Student: The target is bacterial heat shock protein 15: MTTVNESAGMRLDKWLWAARFFKTRSLASQAVGGGKVHLNGARVKPSHAVRPGDELTVQRGHERYIVTVSGLDAQRRQAVEAQKLYTETAASRAARDALREDRRLQRQAEPAPQRRPDKRQRRQLREFRGRD

The starting nanobody is: EVQLVESGGGLVQAGGSLRLSCAASGSLSRFYYAGWYRQAPGKQRVVVASIAYKGGTSYSNSVKGRFTISRDNAKNTVYLQMNSLKPEDTAVYYCWLWDKYLNDYWGQGTQVTVSS

Here is the predicted structure of the unmutated complex.
């Protein structure tokens, strides 16, 4: 059994993979480097050490999770064990629930499917290459 | 454009109280998450307290029972009531919030100094 020294910490990208926030180390590293993960409110490198008590903000798609690191583990275990490595804050859970509910209610209140500007149309408008 | 205006910091004797405010100006219709972070000289920024749009609060262990986070949704304002202040609470306090599109907004920071 490999014991991780908690005072020294472990790489953030490896921790994210071990905690099952990302399926692979490479995806975790890309997420950190791409600004989808913040440590104590700041952007850091994938190799940055993470320690118990640190706060992580992890964005996955349209969800943002704010968790406190509870433990370190060099191995990626089954989901039940991996979930013990962190604790989602009550404020994070409540914010995600509120946002999900607002999005659901907005979809229910929308009329029959409407035509929307597609990605191409929005890109053209932002670039200001042509005329509307 | 949304800007955050922090106020309420200052110098206070140990045992005293301060109330920090963070008001969102501009066109922000609501924020779904807000938090207070602090950074003491020579140390990492750490979370102090956070609050969701409809309840749900979280506190670091070092401030539980002494600090209370609250919000006034009509004013898009977040408050941090700090009681029983200690010298170790000395730091620059930053407000952070995010909207429904996950855009981040940060305050410039307000100094809190607690003298013994």
């Amino acid at each position: 059994m490999t014991t991780v020294n908690e005072s020294a910490g472990m790489r953030l990208d490896k921790w994210l993979w071990a905690a099952r926030f990302f399926k692979t180390r490479s995806l975790a590293s890309q997420a950190v480097g791409g600004g989808k993960v913040h440590l104590n409110g700041a952007r850091v490198k994938p190799s940055h050490a993470v320690r118990p008590g640190d706060e992580l903000t992890v964005q996955r798609g349209h969800e943002r999770y704010i968790v406190t690191v509870s433990g370190l583990d060099a191995q990626r275990r089954q989901a039940v064990e991996a979930q013990k490595l962190y604790t989602e804050t009550a404020a994070s859970r409540a914010a995600r629930d509120a946002l999900r509910e607002d999005r659901r209610l907005q979809r229910q209140a929308e009329p029959a499917p409407q035509r929307r500007p597609d990605k191409r149309q929005r890109r053209q408008l932002r670039e200001f290459r042509g005329r509307d | 454009e949304v800007q955050l205006v922090e106020s309420g910091g200052g110098l206070v004797q140990a045992g005293g109280s301060l109330r920090l405010s963070c008001a969102a100006s501009g066109s922000l219709s609501r924020f779904y998450y807000a938090g207070w972070y602090r950074q003491a000289p020579g140390k990492q920024r750490v979370v102090v307290a956070s609050i969701a749009y409809k309840g749900g609060t979280s506190y670091s262990n070092s401030v539980k029972g002494r600090f209370t986070i609250s919000r006034d949704n009509a004013k898009n304002t977040v408050y941090l009531q700090m009681n029983s202040l200690k010298p170790e609470d000395t730091a620059v306090y930053y407000c952070w919030l995010w909207d429904k599109y996950l855009n981040d907004y940060w305050g410039q920071g307000t100094q809190v100094t607690v003298s013994s």

Tutor: Every structure and binding effect here is a computed prediction, not an experimental finding.

Student: Numbering the nanobody sequentially, what do p.Gly55Ile and p.Lys100Arg do? Gly55 grazes target Ala94, and Lys100 grazes target Leu99.

Tutor: The mutant underperforms in silico, so the start remains the working design. Ile55 still only grazes, while Arg100 gains a salt bridge to target Asp102 and a hydrogen bond to Gln106. These contacts don't explain the loss.

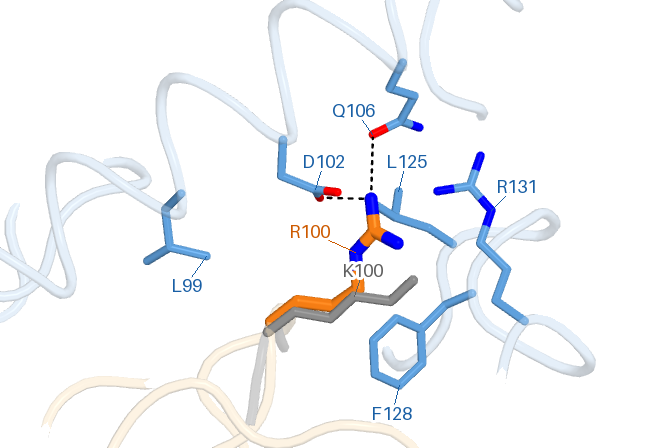
p.Lys100Arg near target Leu99, Asp102 and Gln106, with the old side chain gray, the new one orange and target residues blue. Throughout, dashed lines are the polar contacts of just the one model drawn; only those that persist from model to model count as bonds in the text.

Student: What about p.Lys100Arg with p.Leu102Phe? In CDR3, Leu102 lies against target Gln59, His62 and Arg64.

Tutor: The pair is predicted to boost binding and joins the working design. Phe102 additionally reaches target Glu63 and Leu99, while Arg100 hydrogen-bonds to target Gln106 but approaches the like-charged Arg103. The broader ring may fill this surface better, though neither edit is isolated.

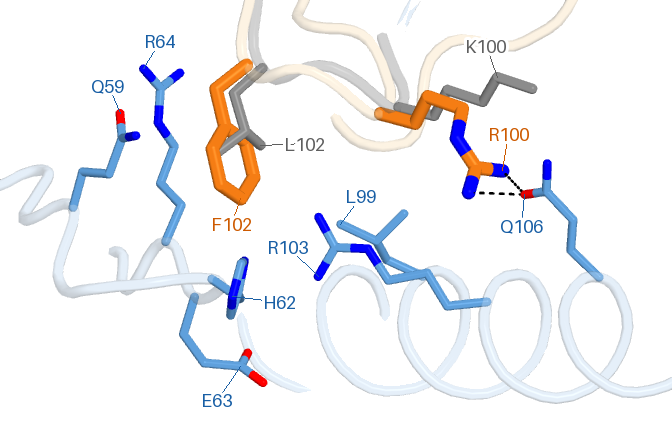
p.Leu102Phe and p.Lys100Arg with target Gln59, His62, Arg64, Leu99 and Arg103.

Student: And p.Ser50Gly in CDR2, where serine brushes target Ala91?

Tutor: Predicted affinity rises, and the edit is kept. Glycine also just brushes that alanine, and binder Ser58 loses a hydrogen bond to its backbone, so the contacts leave the gain unexplained.

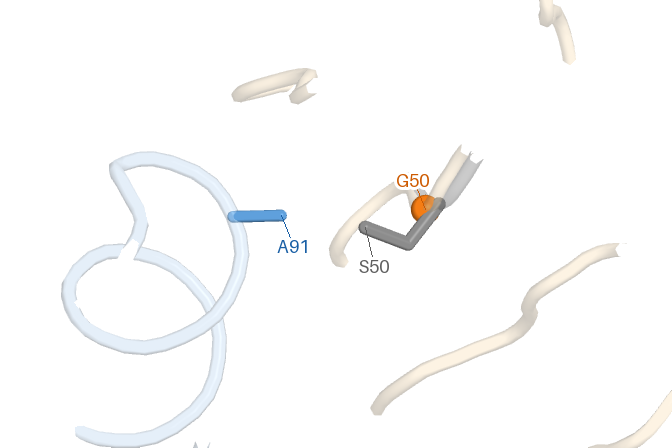
p.Ser50Gly beside target Ala91.

Student: Binder Ala52 nestles against target Ala91, Ala94 and Ala95. How does p.Ala52Pro fare?

Tutor: It comes out behind in the prediction. Proline meets the same helical alanines, but its rigid ring may strain CDR2 or fit the tight space less well.

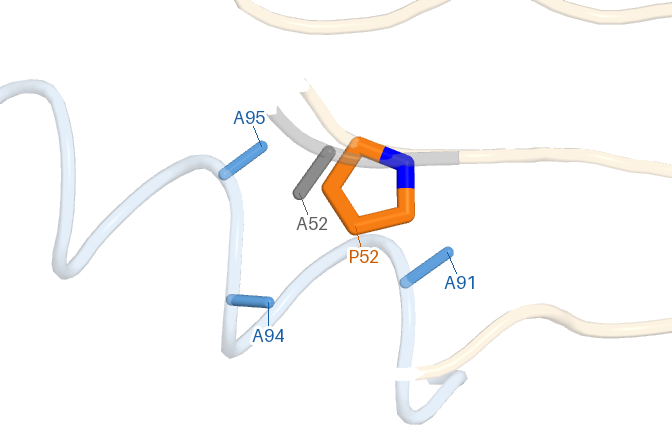
p.Ala52Pro facing target Ala91, Ala94 and Ala95.

Student: What of p.Tyr53Lys, p.Gly56Val and p.Ser58Asp in CDR2? Tyr53 has no lasting contact, Gly56 skims target Ala91 and Ala94, and Ser58 touches target Thr89.

Tutor: Together they outperform in silico and enter the working design. Lys53 forms a salt bridge with target Asp102, while binder Arg30 loses its own. Val56 covers target Ala90, Ala91 and Ala94. Asp58 hydrogen-bonds to target Thr89 and the backbone of Ala90 and Ala91, plausibly because a helix's first turn welcomes negative charge. Binder Phe102 also gains a backbone hydrogen bond to target Arg64. No single edit can be credited.

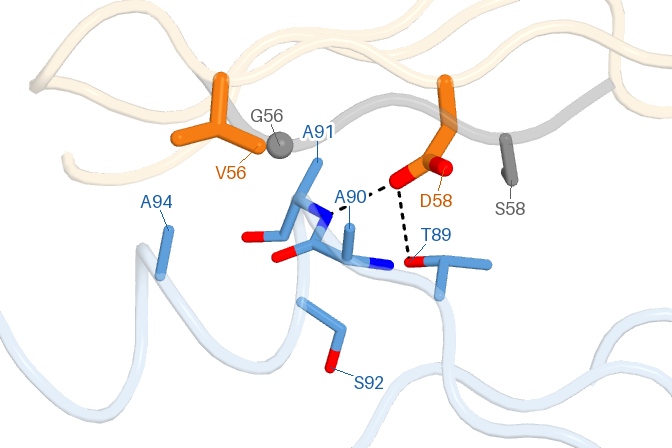
p.Ser58Asp and p.Gly56Val with target Thr89, Ala90, Ala91 and Ala94.

Student: How about p.Tyr32Leu with p.Phe102Gln? In CDR1, Tyr32 contacts target Ala98 and Leu99 and hydrogen-bonds to Asp102. Binder Phe102 spans target Gln59, His62, Glu63, Arg64 and Leu99.

Tutor: Predicted affinity falls sharply. Leu32 retains only target Leu99, and Gln102 covers less surface, despite a new hydrogen bond to the target's His62 backbone. Losing either ring could be responsible.

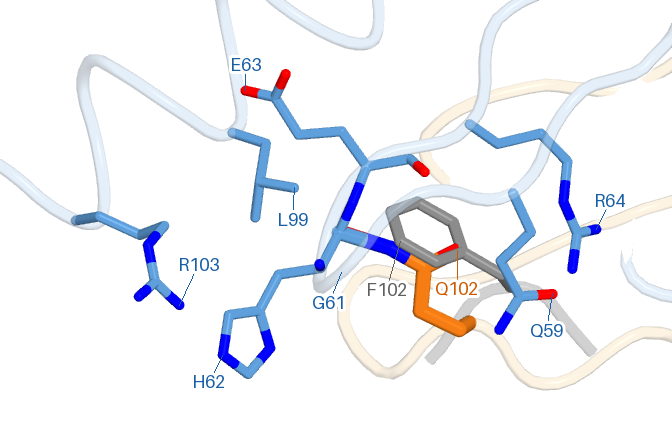
p.Phe102Gln among target Gln59, His62, Arg64 and Leu99.

Student: And p.Phe102Gly alone, on that same patch?

Tutor: It is predicted to be severely damaging. Gly102 makes backbone hydrogen bonds to target Gln59 and Arg64, but the ring's packing is gone, suggesting that those bonds cannot replace it.

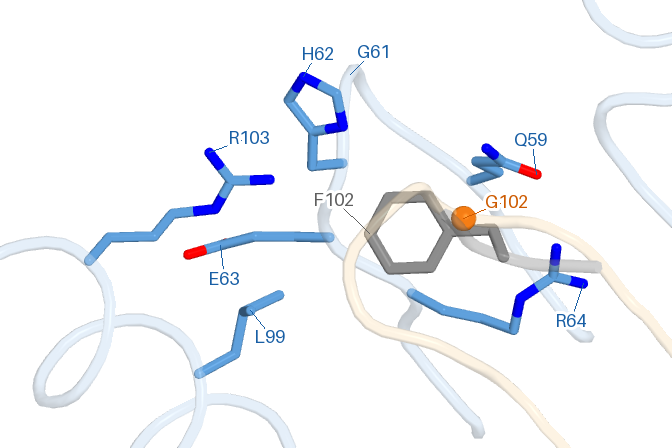
p.Phe102Gly with target Gln59, His62, Arg64 and Leu99.

Student: What happens with p.Lys54Met and p.Trp98Tyr? Lys54 rests on target Ala98, and Trp98 on target Arg64 and Ala95.

Tutor: They are predicted to be tolerated, with no clear gain, and are not kept. Met54 only skims target Ala98 and Tyr98 loses target Ala95, so those contacts may matter little.

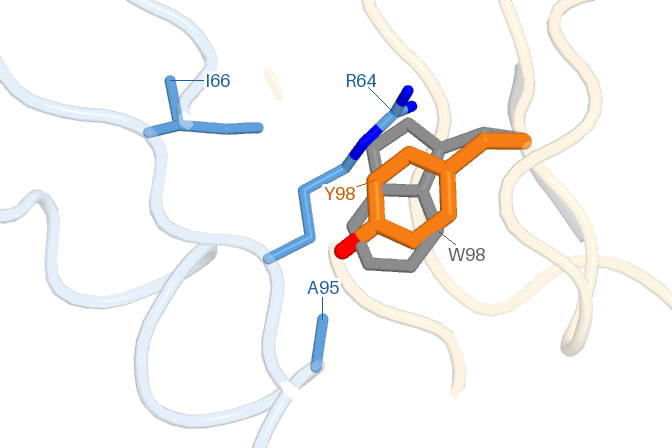
p.Trp98Tyr near target Arg64, Ile66 and Ala95.

Student: Binder Thr57 hardly reaches target Ala91. What does p.Thr57Ser do?

Tutor: The prediction is about level, and threonine stays. Serine is equally peripheral, which may be why, although binder Asp58 loses its hydrogen bond to target Thr89.

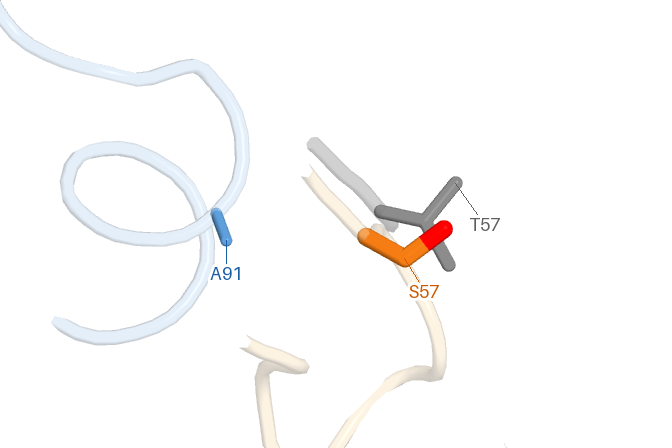
p.Thr57Ser beside target Ala91.

Student: And p.Ala52Leu, where alanine faces target Ala91, Ala94 and Ala95?

Tutor: It is predicted to diminish binding greatly. Leucine touches the same residues, but binder Tyr33 loses target Ala91 and Ala95, and binder Lys53 loses its salt bridge. The extra bulk probably wedges its neighbors off the helix.

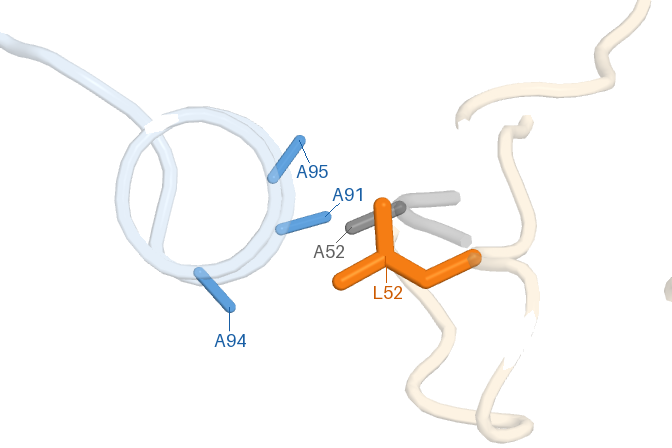
p.Ala52Leu facing target Ala91, Ala94 and Ala95.

Student: What about p.Trp98Tyr by itself, at the CDR3 contact with target Arg64 and Ala95?

Tutor: Predicted binding is essentially unchanged, and tryptophan stays. Tyrosine holds on to target Arg64 alone, so a smaller ring seems sufficient.

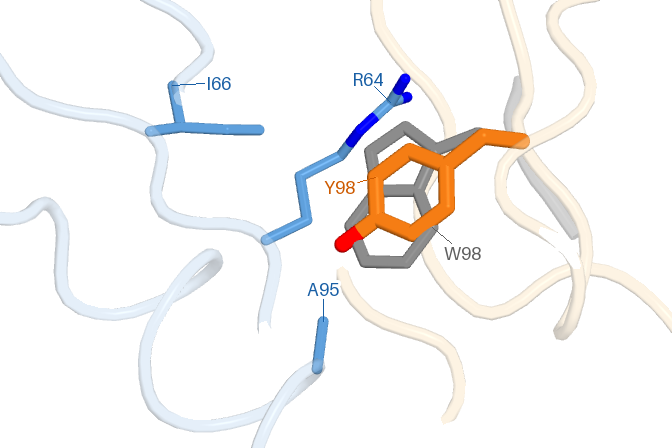
p.Trp98Tyr with target Arg64, Ile66 and Ala95.

Student: Binder Asp104 forms a salt bridge with target Arg64. How does p.Asp104Arg do?

Tutor: This mutant underperforms in silico. The bridge gives way to neighboring positive charges, which likely repel.

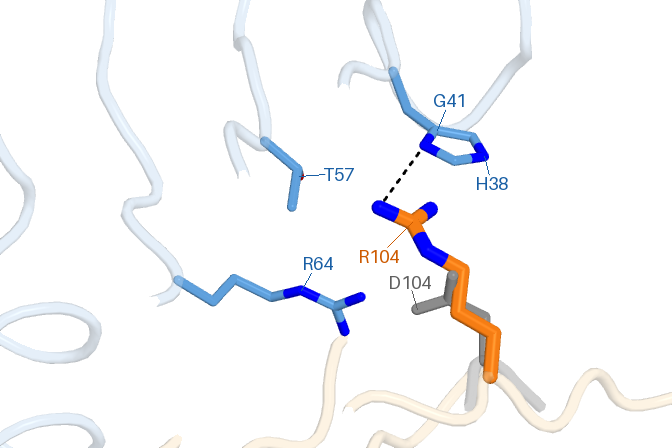
p.Asp104Arg near target His38, Thr57 and Arg64.

Student: What about p.Tyr32Thr with p.Arg100Tyr? Tyr32 meets target Ala98, Leu99 and Asp102. Binder Arg100 makes a backbone hydrogen bond to target Arg103, close to its positive charge.

Tutor: Predicted affinity falls. Tyr100 removes the like-charge pairing and lies against target Leu99 and Arg103, but Thr32 reaches only target Ala95, and binder Tyr33 and Lys54 lose helix contacts. Losing Tyr32 is a plausible cause, though not an isolated one.

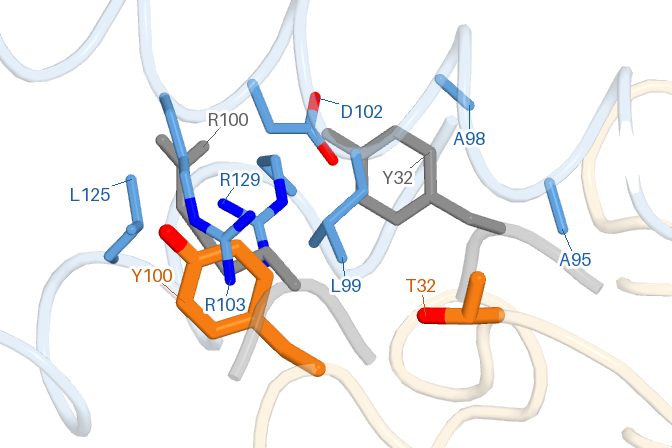
p.Arg100Tyr and p.Tyr32Thr with target Ala95, Leu99, Asp102 and Arg103.

Student: And p.Gly50Ala, p.Trp98Ser and p.Phe102Leu? Gly50 grazes target Ala91, while both rings contact target Arg64 and nearby residues.

Tutor: The mutant comes out far behind in the prediction. Its placement on the target is too uncertain to describe contacts. Removing both rings at once may leave CDR3 too little grip.

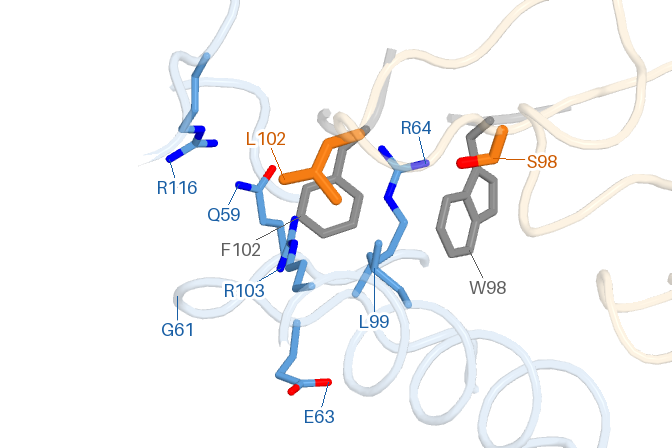
p.Phe102Leu and p.Trp98Ser, overlaid on the working design's pose, near target Gln59, Arg64 and Leu99.

Student: How do p.Thr57Ala and p.Phe102Trp fare? Thr57 skims target Ala91, and Phe102 covers the patch around target His62.

Tutor: They are predicted to diminish binding. Trp102 keeps phenylalanine's partners, Ala57 has no stable contact, and binder Asp58 loses its hydrogen bond to target Thr89. That bond also disappears with the tolerated p.Thr57Ser, so the contacts offer no clear cause.

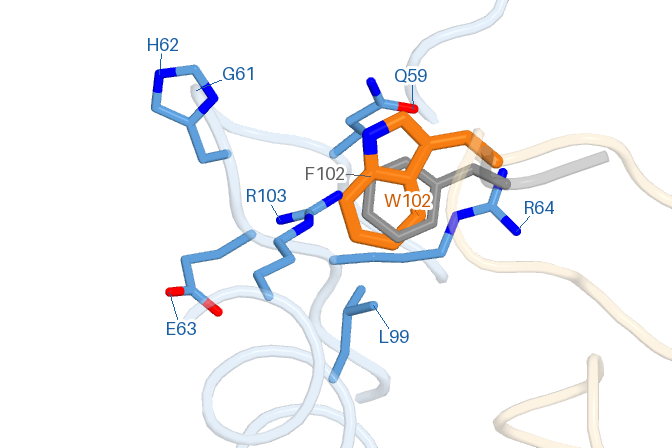
p.Phe102Trp among target Gln59, His62, Arg64 and Leu99.

Student: What of p.Lys54Arg, p.Asp58Ser and p.Phe102Arg? The old residues meet target Ala98, Thr89 through Ala91, and the His62 patch, respectively.

Tutor: The combination is predicted to be very damaging. The binder shifts position. Arg54 gains a salt bridge to target Asp102, but Ser58 loses target Thr89, and Arg102 gives up most of the ring's packing while nearing target Lys36. Lost packing and charge repulsion may both contribute.

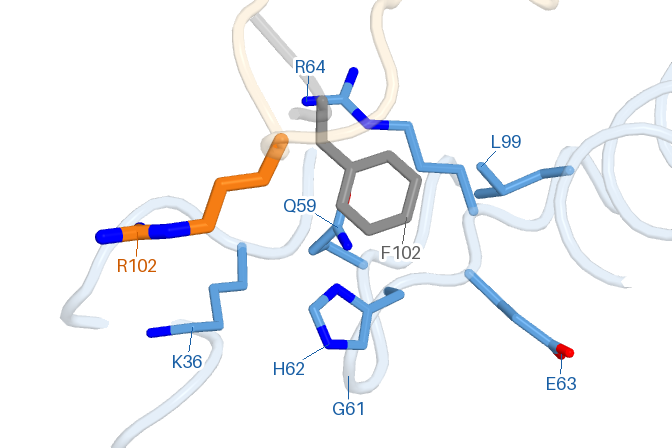
p.Phe102Arg near target Lys36, Gln59 and Arg64.

Student: And p.Asp104Tyr, at the salt bridge to target Arg64?

Tutor: Predicted affinity falls steeply. Tyrosine settles against target His38 and Thr57 instead. Since arginine also does worse here, the acid's charge pairing is probably what counts.

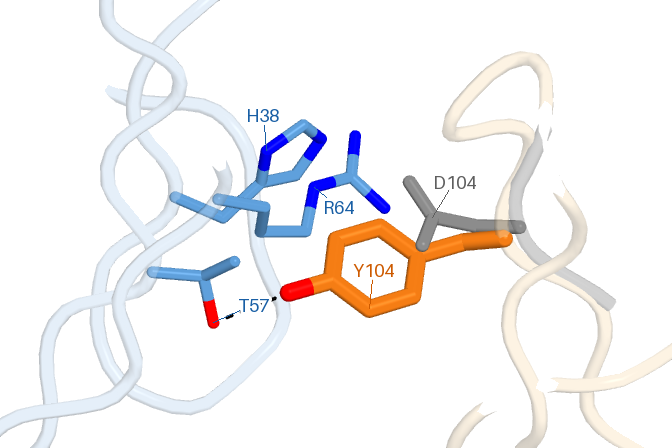
p.Asp104Tyr with target His38, Thr57 and Arg64.

Student: Which design leads overall?

Tutor: The working design carrying p.Ser50Gly, p.Tyr53Lys, p.Gly56Val, p.Ser58Asp, p.Lys100Arg and p.Leu102Phe. It comes out far ahead of the start in the prediction, with a confidently modelled interface: EVQLVESGGGLVQAGGSLRLSCAASGSLSRFYYAGWYRQAPGKQRVVVAGIAKKGVTDYSNSVKGRFTISRDNAKNTVYLQMNSLKPEDTAVYYCWLWDRYFNDYWGQGTQVTVSS

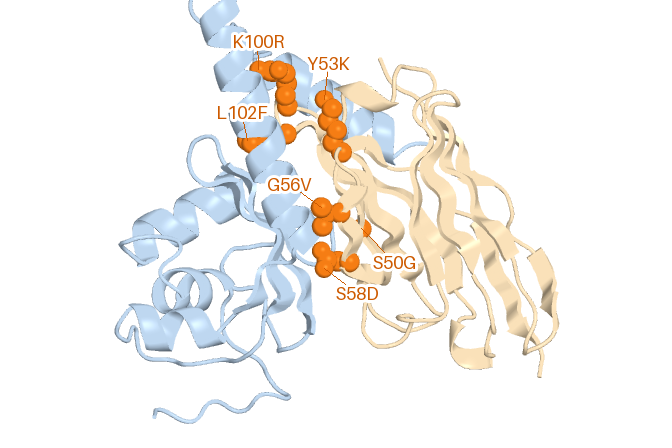
The final complex, with the target pale blue, the binder pale orange and side chains that differ from the start as orange spheres.

Student: So what does this target want from a binder?

Tutor: Around target Arg64, the predictions favor an acid at binder position 104, phenylalanine at 102 and an aromatic ring at 98, either tryptophan or tyrosine.

Along the target's alanine-rich helix, they favor small binder residues, Gly50 and Ala52. Binder Lys53, Val56 and Asp58 are favored as a set, supplying a positive charge for target Asp102, a compact nonpolar group for the alanines and hydrogen bonds at the helix's start. Binder Tyr32 looks worth keeping, although it is only ever replaced alongside other edits.

The predictions argue against leucine or proline at binder position 52, stripping the ring from 102 and giving up the negative charge at 104.